# A minibinder against an ependymin-related protein

An aspartate sits between a valine and a pair of methionines, a lone negative charge in an otherwise greasy stretch of strand. It marks one end of the binding site on the target, mammalian ependymin-related protein 1-like isoform X3 from Lingula unguis, of which the sequence here may be a single domain.

Target sequence: MKLSMDTNLKKVAASGQWYYDQQQGTFQVLQDFKAGVQYQITNGGPCVKSKLTQLWMGCMPKTSKFMGSAVVGLGDDSIKVNNWAIFMNSSSVMGTSYAQVTAKDCVPIGSSLQGSAKGVDMMSVQGTSNVSAGIKDPSVFSLPASCQEAKEADEKDKDSSMDIRLF

Starting binder, 71 residues: SKKFKLKPASFRITIPVEPDDDDDEEEVQQLKINIMTPLLLAIAQGEEYDVDELTRKAEEESGLKISVFIQ

In silico complex, binder last:
């Protein structure tokens, strides 16, 4: 997937391909944390607007625990990293994510989650690579035309909602 | 069986296991690790992997319902 984050707008944009149960397709997600809403387009289909159940993490949420620092790499090519435990308790996921970020700028490196979603046990691993500073194309945060008139879905109608997290 | 290439870019792999009241927690954790490990290796090597075959074998051996989400 491709991930973009703007800390001033408090928006996250994600797009890419998904695979599940012998099926695959595309997705495009825009999370607007100031408005508390998420927009999702799956397989070029209709835009689904839903209530955003996760909090703006910024760097790390108040519910996270600092687990320590480390240095990755050697000499002038080394980078300082921070390790966090993030406690999740939302309608989409419950459990603990162990996440690593850069110490300077809180850039996501990777995470592992053990928990449950709607009572279903799960393990999740996420990695981020090829990270660049700044947003080259700010239109990634623009609301797609199909989303401008989308109505907010009921929470019980959010079963196909894509779970997008930085950590 | 369907194969697809995992790319060494931003990714998320999620392995839900359907609940069973009699499950051994350690056995369920080992099952998830056995599925996750070859997928992470395929990402690191830029290689394709048969997710459907891996899932089918794991379900047959465990008797549990297993799914794999890749993004």
């Amino acid at each position: 997937m491709k991930l973009s984050m703007d800390t001033n707008l408090k928006k996250v944009a994600a797009s890419g391909q998904w695979y599940y149960d012998q099926q695959q397709g595309t997705f495009q997600v825009l999370q607007d944390f100031k408005a508390g809403v998420q927009y999702q387009i799956t397989n070029g289909g209709p835009c689904v607007k839903s209530k955003l159940t996760q909090l703006w993490m910024g760097c790390m949420p108040k519910t996270s625990k600092f687990m320590g620092s480390a240095v990755v790499g050697l000499g002038d090519d080394s980078i300082k990293v921070n390790n966090w435990a993030i406690f999740m308790n939302s309608s989409s996921v419950m459990g603990t994510s162990y996440a690593q970020v850069t110490a300077k700028d809180c850039v996501p490196i990777g995470s592992s989650l053990q928990g449950s979603a709607k009572g279903v046990d799960m393990m999740s691993v996420q990695g981020t690579s090829n990270v660049s500073a700044g947003i080259k194309d700010p239109s990634v945060f623009s609301l797609p035309a199909s989303c401008q008139e989308a109505k907010e879905a009921d929470e019980k109608d959010k079963d196909s909602s894509m779970d997008i997290r930085l950590f | 069986s369907k194969k697809f290439k995992l790319k060494p870019a931003s990714f998320r792999i999620t392995i839900p296991v359907e609940p069973d009241d009699d499950d051994d927690e350690e056995e369920v954790q080992q099952l998830k690790i056995n599925i996750m490990t070859p997928l992470l290796l395929a990402i690191a090597q830029g290689e394709e992997y048969d997710v459907d075959e891996l899932t089918r074998k794991a379900e047959e051996e465990s008797g549990l319902k297993i799914s794999v989400f890749i993004q």

Every structure and outcome described here is a computational prediction, not a measurement.

That aspartate is the target's Asp121. The binder's first strand pairs with the target's backbone from there to Gly127, and its first helix lays Lys32, Met36 and Leu40 over the same stretch. Its second helix and second strand meet the target around Tyr19 and Tyr20. Each round mutates the incumbent, the best binder so far, and is judged against it.

## Round 1: Arg12Met, Ile33Met, Ser67Val

These mutations are predicted to destabilize the complex, so the incumbent stays. The binder's Arg12 hydrogen-bonds to the backbone of target Asp163, which a methionine side chain cannot do. Binder Ile33 only grazes target Met123, and binder Ser67 rests on target Tyr20. The variant has no reliable placement, so its new contacts are unknown.

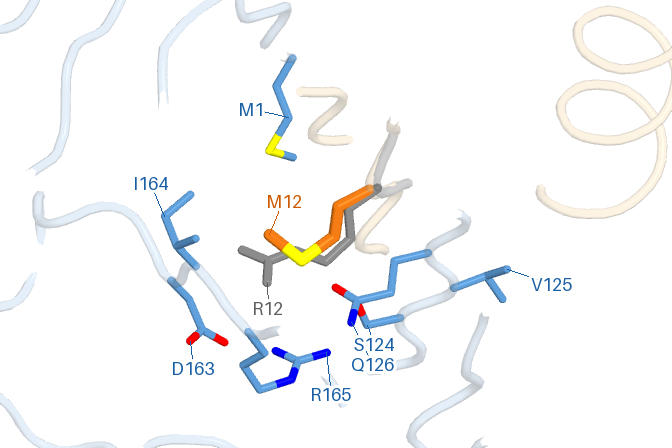
Arg12Met near target Gln126, Asp163 and Arg165, with the old side chain gray, the new one orange and target residues blue. Each close-up shows one of several predicted models, with close polar atoms joined by dashes; the text follows the consensus of the predictions, so the two can differ.

## Round 2: Val17Phe, Gln29Glu, Gln71Gly

The predicted effect is destabilizing, and the mutations are dropped. Glycine removes the side chain that binder Gln71 lays against target Met1 and Phe27. Glutamate adds a charge where binder Gln29 hydrogen-bonds to target Gln114, and phenylalanine adds bulk where binder Val17 pairs with target Asp121. Without a trustworthy model of the complex, these remain only possible causes.

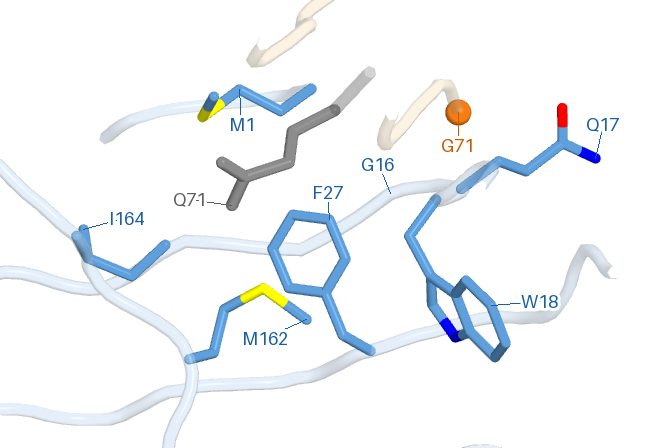
Gln71Gly, with the variant laid onto the earlier design's pose, near target Met1, Trp18 and Phe27.

## Round 3: Ala9Gln, Leu40Phe, Asp52Asn

This trio is predicted to destabilize the complex severely and is discarded. In the incumbent, Ala9 skims target Gly127 and Ser129, Leu40 sits on target Val125, and Asp52 hydrogen-bonds to target Tyr19. A rigid ring may fit over the valine less well than leucine does, but the variant's position is too uncertain to tell.

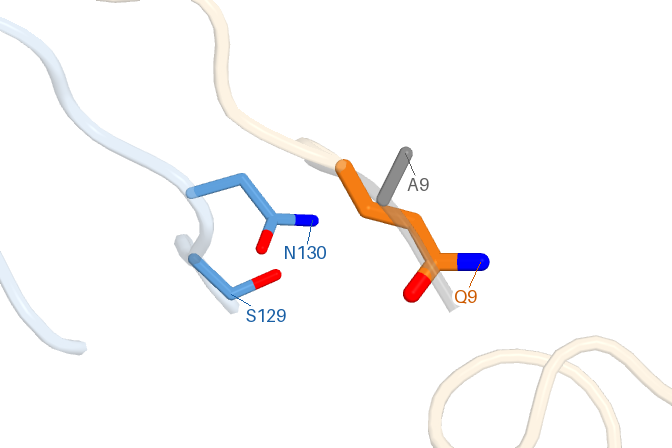
Ala9Gln beside target Ser129 and Asn130.

## Round 4: Phe11Tyr, Pro16Phe, Phe69Met

Together these are predicted to stabilize the complex greatly, and the variant becomes the incumbent. The clearest change is at binder position 16, where proline hardly reaches the target but phenylalanine packs against its Tyr20, Val120 and Met122. The ring plausibly covers a hydrophobic patch, and removing proline may also regularize the strand.

Binder Tyr11 keeps the old ring's contacts with target Val125, Gln126 and Gly127, while binder Met69 still lies on target Tyr20. The three mutations arrive together, so none can claim the gain alone.

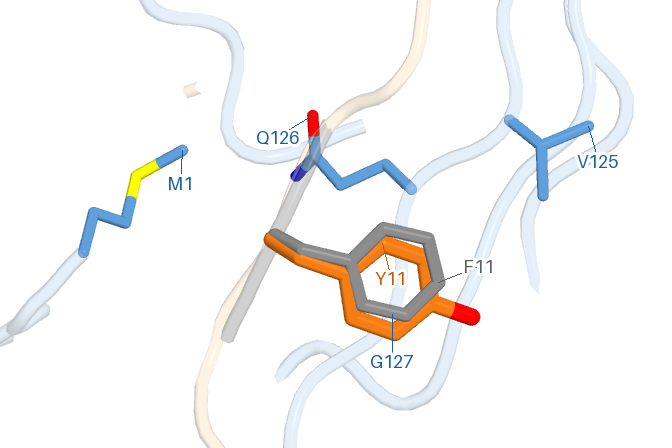
Phe11Tyr against target Val125, Gln126 and Gly127.

## Round 5: Phe4His, Tyr11Trp, Lys32Arg

A large destabilization is predicted, and the incumbent stands. The binder's His4 and Trp11 keep their predecessors' contacts, with target Tyr19 and the Val125 to Gly127 stretch respectively. Binder Arg32 still touches target Met123 but loses lysine's salt bridge to Asp121 and hydrogen bond to Gln114. Keeping the charge does not guarantee the same partners, and their loss may contribute here.

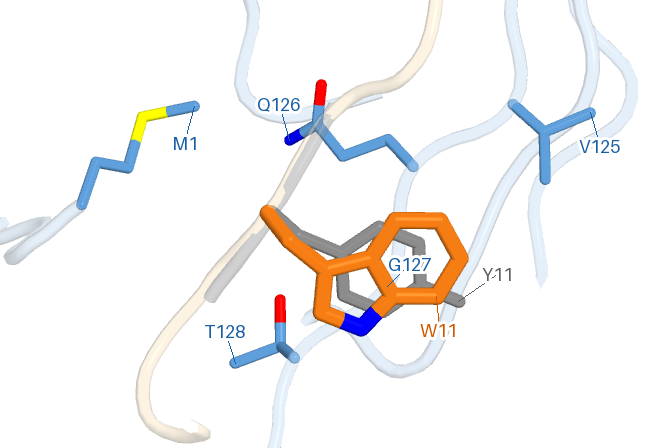
Tyr11Trp alongside target Val125, Gln126, Gly127 and Thr128.

## Round 6: Glu18Leu, Lys32Trp

The pair is predicted to destabilize the complex sharply and is rejected. Binder Glu18 has only a glancing contact with target Val120, whereas binder Lys32 engages target Gln114, Asp121 and Met123. Tryptophan is bulky and cannot form a salt bridge, making it the likelier culprit, though no dependable pose emerges to check this.

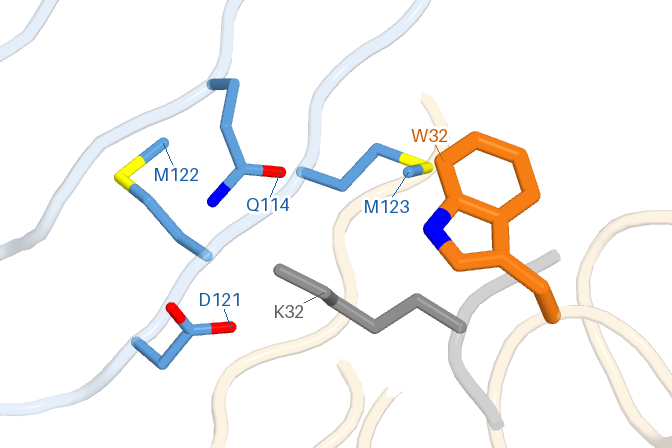
Lys32Trp, with the variant superimposed on the earlier design's pose, among target Gln114, Asp121 and Met123.

## Round 7: Phe4Ile, Arg12Gln

These mutations are predicted to stabilize the complex, and both are carried forward. Binder Ile4 takes over the packing on target Tyr19. The binder's Arg12 has by now a salt bridge to target Asp163, but it also lies close to the positive Arg165. Gln12 gives up that bridge and a hydrogen bond to target Gln126, keeps the bonds to the backbone of Asp163 and Arg165, and adds packing on Ile164.

A neutral donor may therefore retain the useful bonds without the repulsion. Nearby, binder Met69 gains contact with target Met162, and binder Gln71 with target Trp18 and the Met1 backbone.

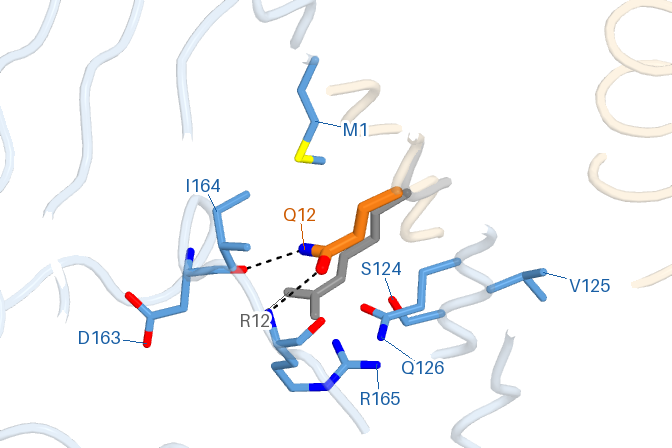
Arg12Gln near target Gln126, Asp163, Ile164 and Arg165.

## Round 8: Pro8Arg, Asp52Trp

Predicted stability is essentially unchanged, so the incumbent remains. Binder Arg8 loses the backbone hydrogen bonding that Pro8 has with target Ser129 and Asn130. Binder Trp52 bonds to target Tyr19 through its backbone, replacing the aspartate's bond, and packs on target Gln22. The changes may offset each other, or both may matter little.

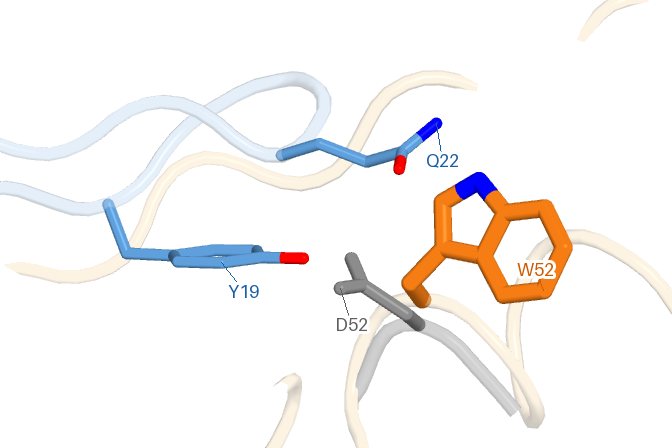
Asp52Trp next to target Tyr19 and Gln22.

## Round 9: Asp52Leu, Val68Ile, Gln71Ile

This combination is predicted to destabilize the complex heavily and is set aside. Leucine cannot reproduce the side-chain bond from binder Asp52 to target Tyr19, nor isoleucine the one from binder Gln71 to the backbone of target Met162. Binder Val68 only brushes target Tyr19 to Asp21. The variant cannot be placed with confidence, leaving the cause open.

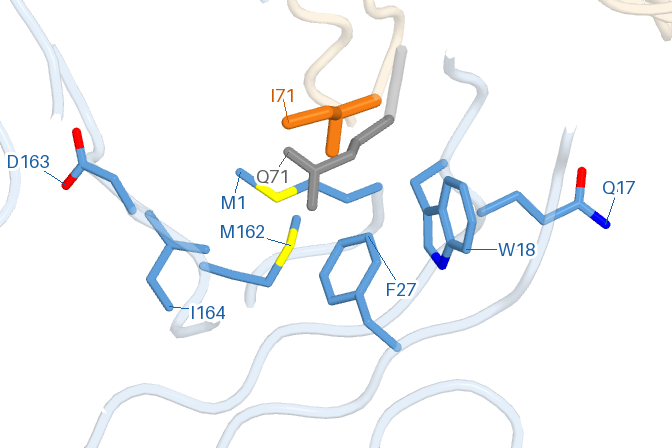
Gln71Ile among target Met1, Trp18, Phe27 and Met162.

## Round 10: Pro19Thr, Thr55Ile, Gln71Ile

The complex is predicted to be about as stable as before, and nothing is adopted. The binder's Thr19 and Ile55 make only faint contact with target Asp121 and Tyr19 respectively. Binder Ile71 loses glutamine's hydrogen bonds to target Met1 and Met162 but packs on Trp18, Phe27 and Ile164. This hydrophobic corner seems to accept isoleucine, so Gln71Ile alone is unlikely to explain round 9.

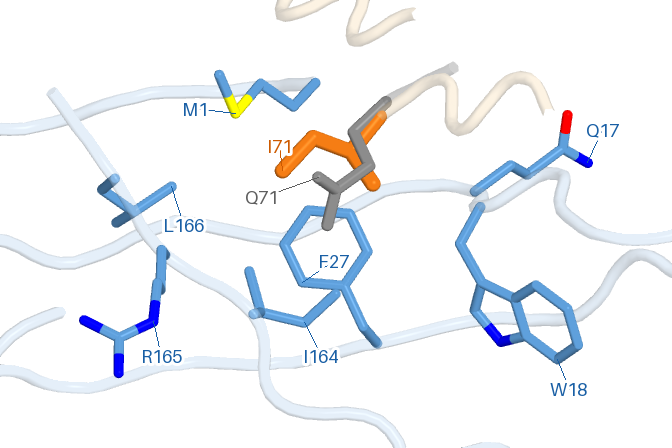
Gln71Ile against target Trp18, Phe27 and Ile164.

## Round 11: Tyr11Thr, Gln71Leu

These two are predicted to destabilize the complex, and the incumbent holds. Binder Leu71 touches the same target residues that isoleucine does in round 10. Binder Thr11 keeps the backbone bond to target Gly127 but loses the ring's packing along Val125 to Gly127. That lost cover is the more likely cause, suggesting that strand pairing benefits from a side chain lying across it.

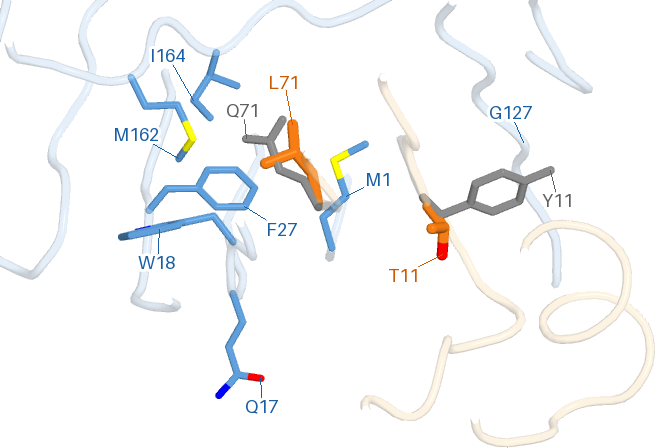
Gln71Leu and Tyr11Thr, with target Trp18, Phe27, Ile164 and Gly127.

## Round 12: Thr14Trp, Gln29Ser, Met36Tyr

The prediction is a strongly destabilized complex, so none is kept. Binder Trp14 reaches target Leu113, Met122 and Asp163 but forfeits threonine's hydrogen bond to Ser124. Binder Tyr36 lies on target Met123 and Val125 as methionine does, and binder Ser29 loses an already marginal contact.

The whole binder shifts, and its Met69 and Gln71 come away from target Met162 and Trp18 respectively. The larger side chains may be prying the interface out of position.

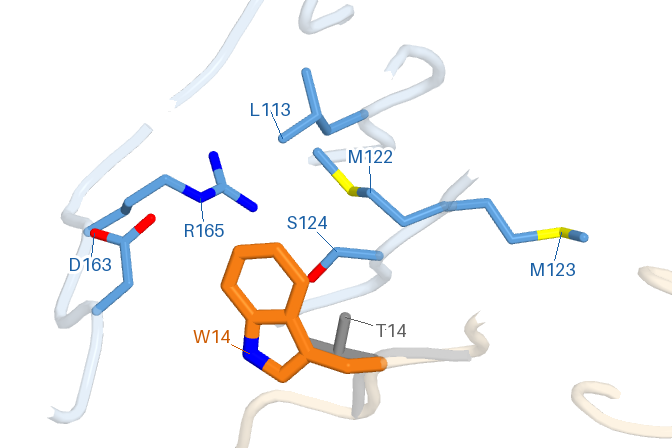
Thr14Trp near target Leu113, Met122, Ser124 and Asp163.

## Round 13: Lys7Asp, Pro19Thr, Asp52Leu

This set is predicted to stabilize the complex and becomes the new incumbent. Binder Leu52 trades the hydrogen bond to target Tyr19 for packing on Gln22. The binder's Asp7 and Thr19 just graze target Met1 and Asp121 respectively, while its Ser10 gains a bond to the backbone of target Ser129 and loses contact with Thr128.

These modest changes do not clearly explain the gain. They do show that leucine can be tolerated at binder position 52, which shifts suspicion for round 9 toward Val68Ile or that particular combination.

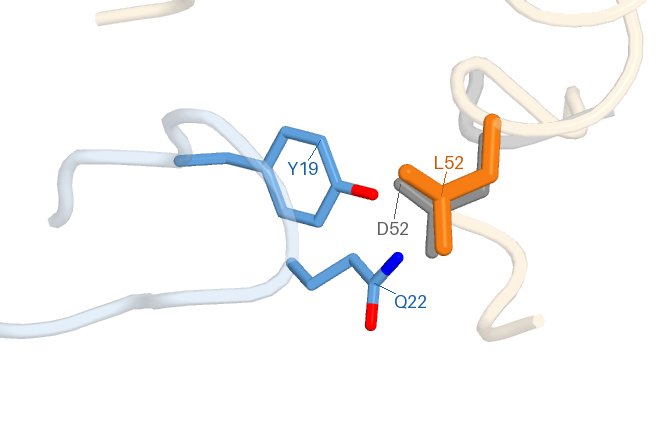
Asp52Leu beside target Tyr19 and Gln22.

## Round 14: Ile15Val, Lys32Tyr

Destabilization is predicted, and the incumbent is retained. Binder Val15 preserves the backbone pairing with target Met123. Binder Tyr32 packs on target Met122 and Met123 and bonds to the Met122 backbone, but lysine's links to Asp121 and Gln114 are gone. Binder Thr19 picks up a hydrogen bond to that aspartate, yet the new contacts apparently fail to compensate.

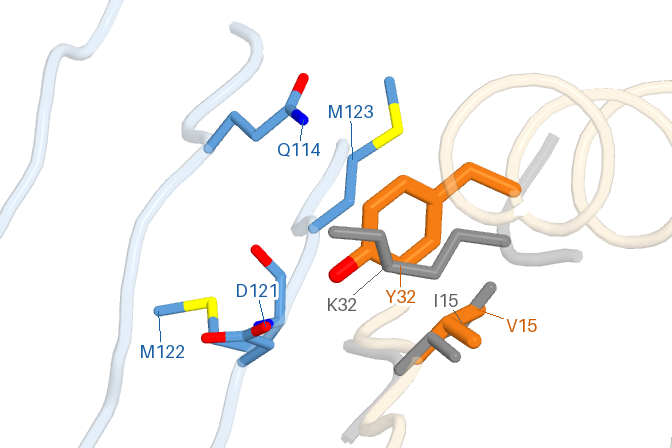
Lys32Tyr and Ile15Val, with target Gln114, Asp121, Met122 and Met123.

## Round 15: Phe16Met, Lys32Asn

The pair is predicted to destabilize the complex substantially and is not taken up. Binder Phe16 packs on target Val120, Met122 and Ser161, whereas methionine merely skims the patch. Binder Asn32, short and neutral, loses the bonds to target Gln114 and Asp121 and scarcely reaches Met123. Either loss could account for the result.

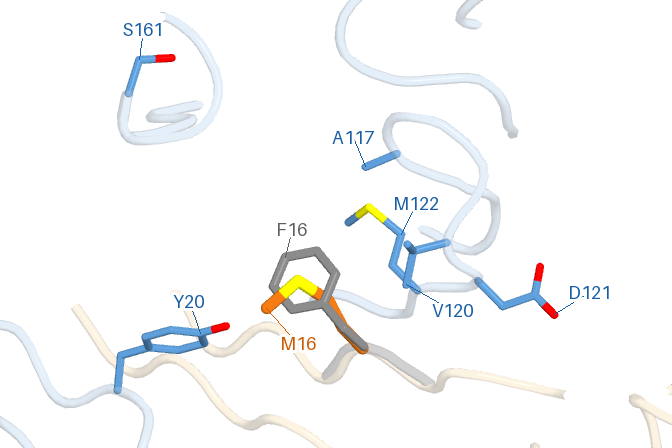
Phe16Met near target Tyr20, Val120, Met122 and Ser161.

## Round 16: Ala9Arg, Lys32Arg

These mutations are predicted to destabilize the complex markedly, leaving the incumbent in place. Binder Arg9 keeps the backbone pairing with target Ser129 but loses alanine's packing on Asn130. Binder Arg32 does form the salt bridge to target Asp121 this time, though it again misses Gln114. Charge alone seems insufficient, although the change at position 9 may share the blame.

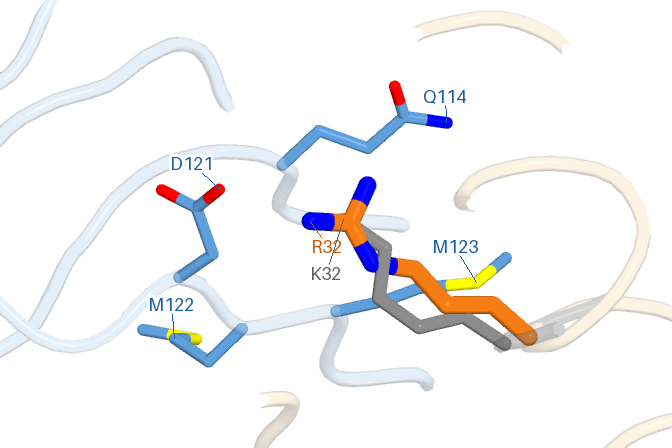
Lys32Arg among target Gln114, Asp121 and Met123.

## The final design

The best design is the incumbent from round 13, carrying Phe4Ile, Lys7Asp, Phe11Tyr, Arg12Gln, Pro16Phe, Pro19Thr, Asp52Leu and Phe69Met. Its interface is modelled with confidence, and its complex is predicted to be far more stable than the starting one.

Final sequence: SKKIKLDPASYQITIFVETDDDDDEEEVQQLKINIMTPLLLAIAQGEEYDVLELTRKAEEESGLKISVMIQ

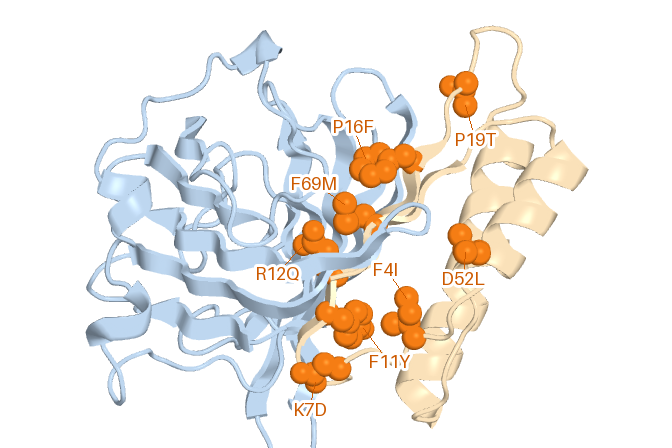
The final complex, with the target pale blue, the binder pale orange and side chains that differ from the start as orange spheres.

## What this target wants from a binder

The predictions favor a binder strand paired with the target from Asp121 to Ser129, with side chains suited to each stretch. That means phenylalanine at binder position 16 over target Val120 and Met122, a small hydrogen-bonding threonine at 14 beside target Ser124, and tyrosine at 11 along target Val125 to Gly127. At binder position 12, they favor a neutral donor that reaches the backbone of target Asp163 and Arg165.

From the helix, they favor lysine at binder position 32, which joins target Asp121 to Gln114 while lying on Met123, and aliphatic side chains at 36 and 40 over target Val125. On the other flank, binder Met69 and Gln71 cover target Tyr20, Trp18, Phe27 and Met162, while binder Ile70 pairs with the backbone of target Tyr19. Binder positions 52 and 71 appear to accept either polar or hydrophobic residues.

The changes to avoid are replacing binder Lys32, even with arginine, giving up the rings at 11 and 16, enlarging position 9, and forcing bulky aromatics into 11, 14, 36 or 40. Each was tested alongside other mutations, so these are inferences, best supported for Lys32, where every variant with a replacement is predicted to destabilize the complex.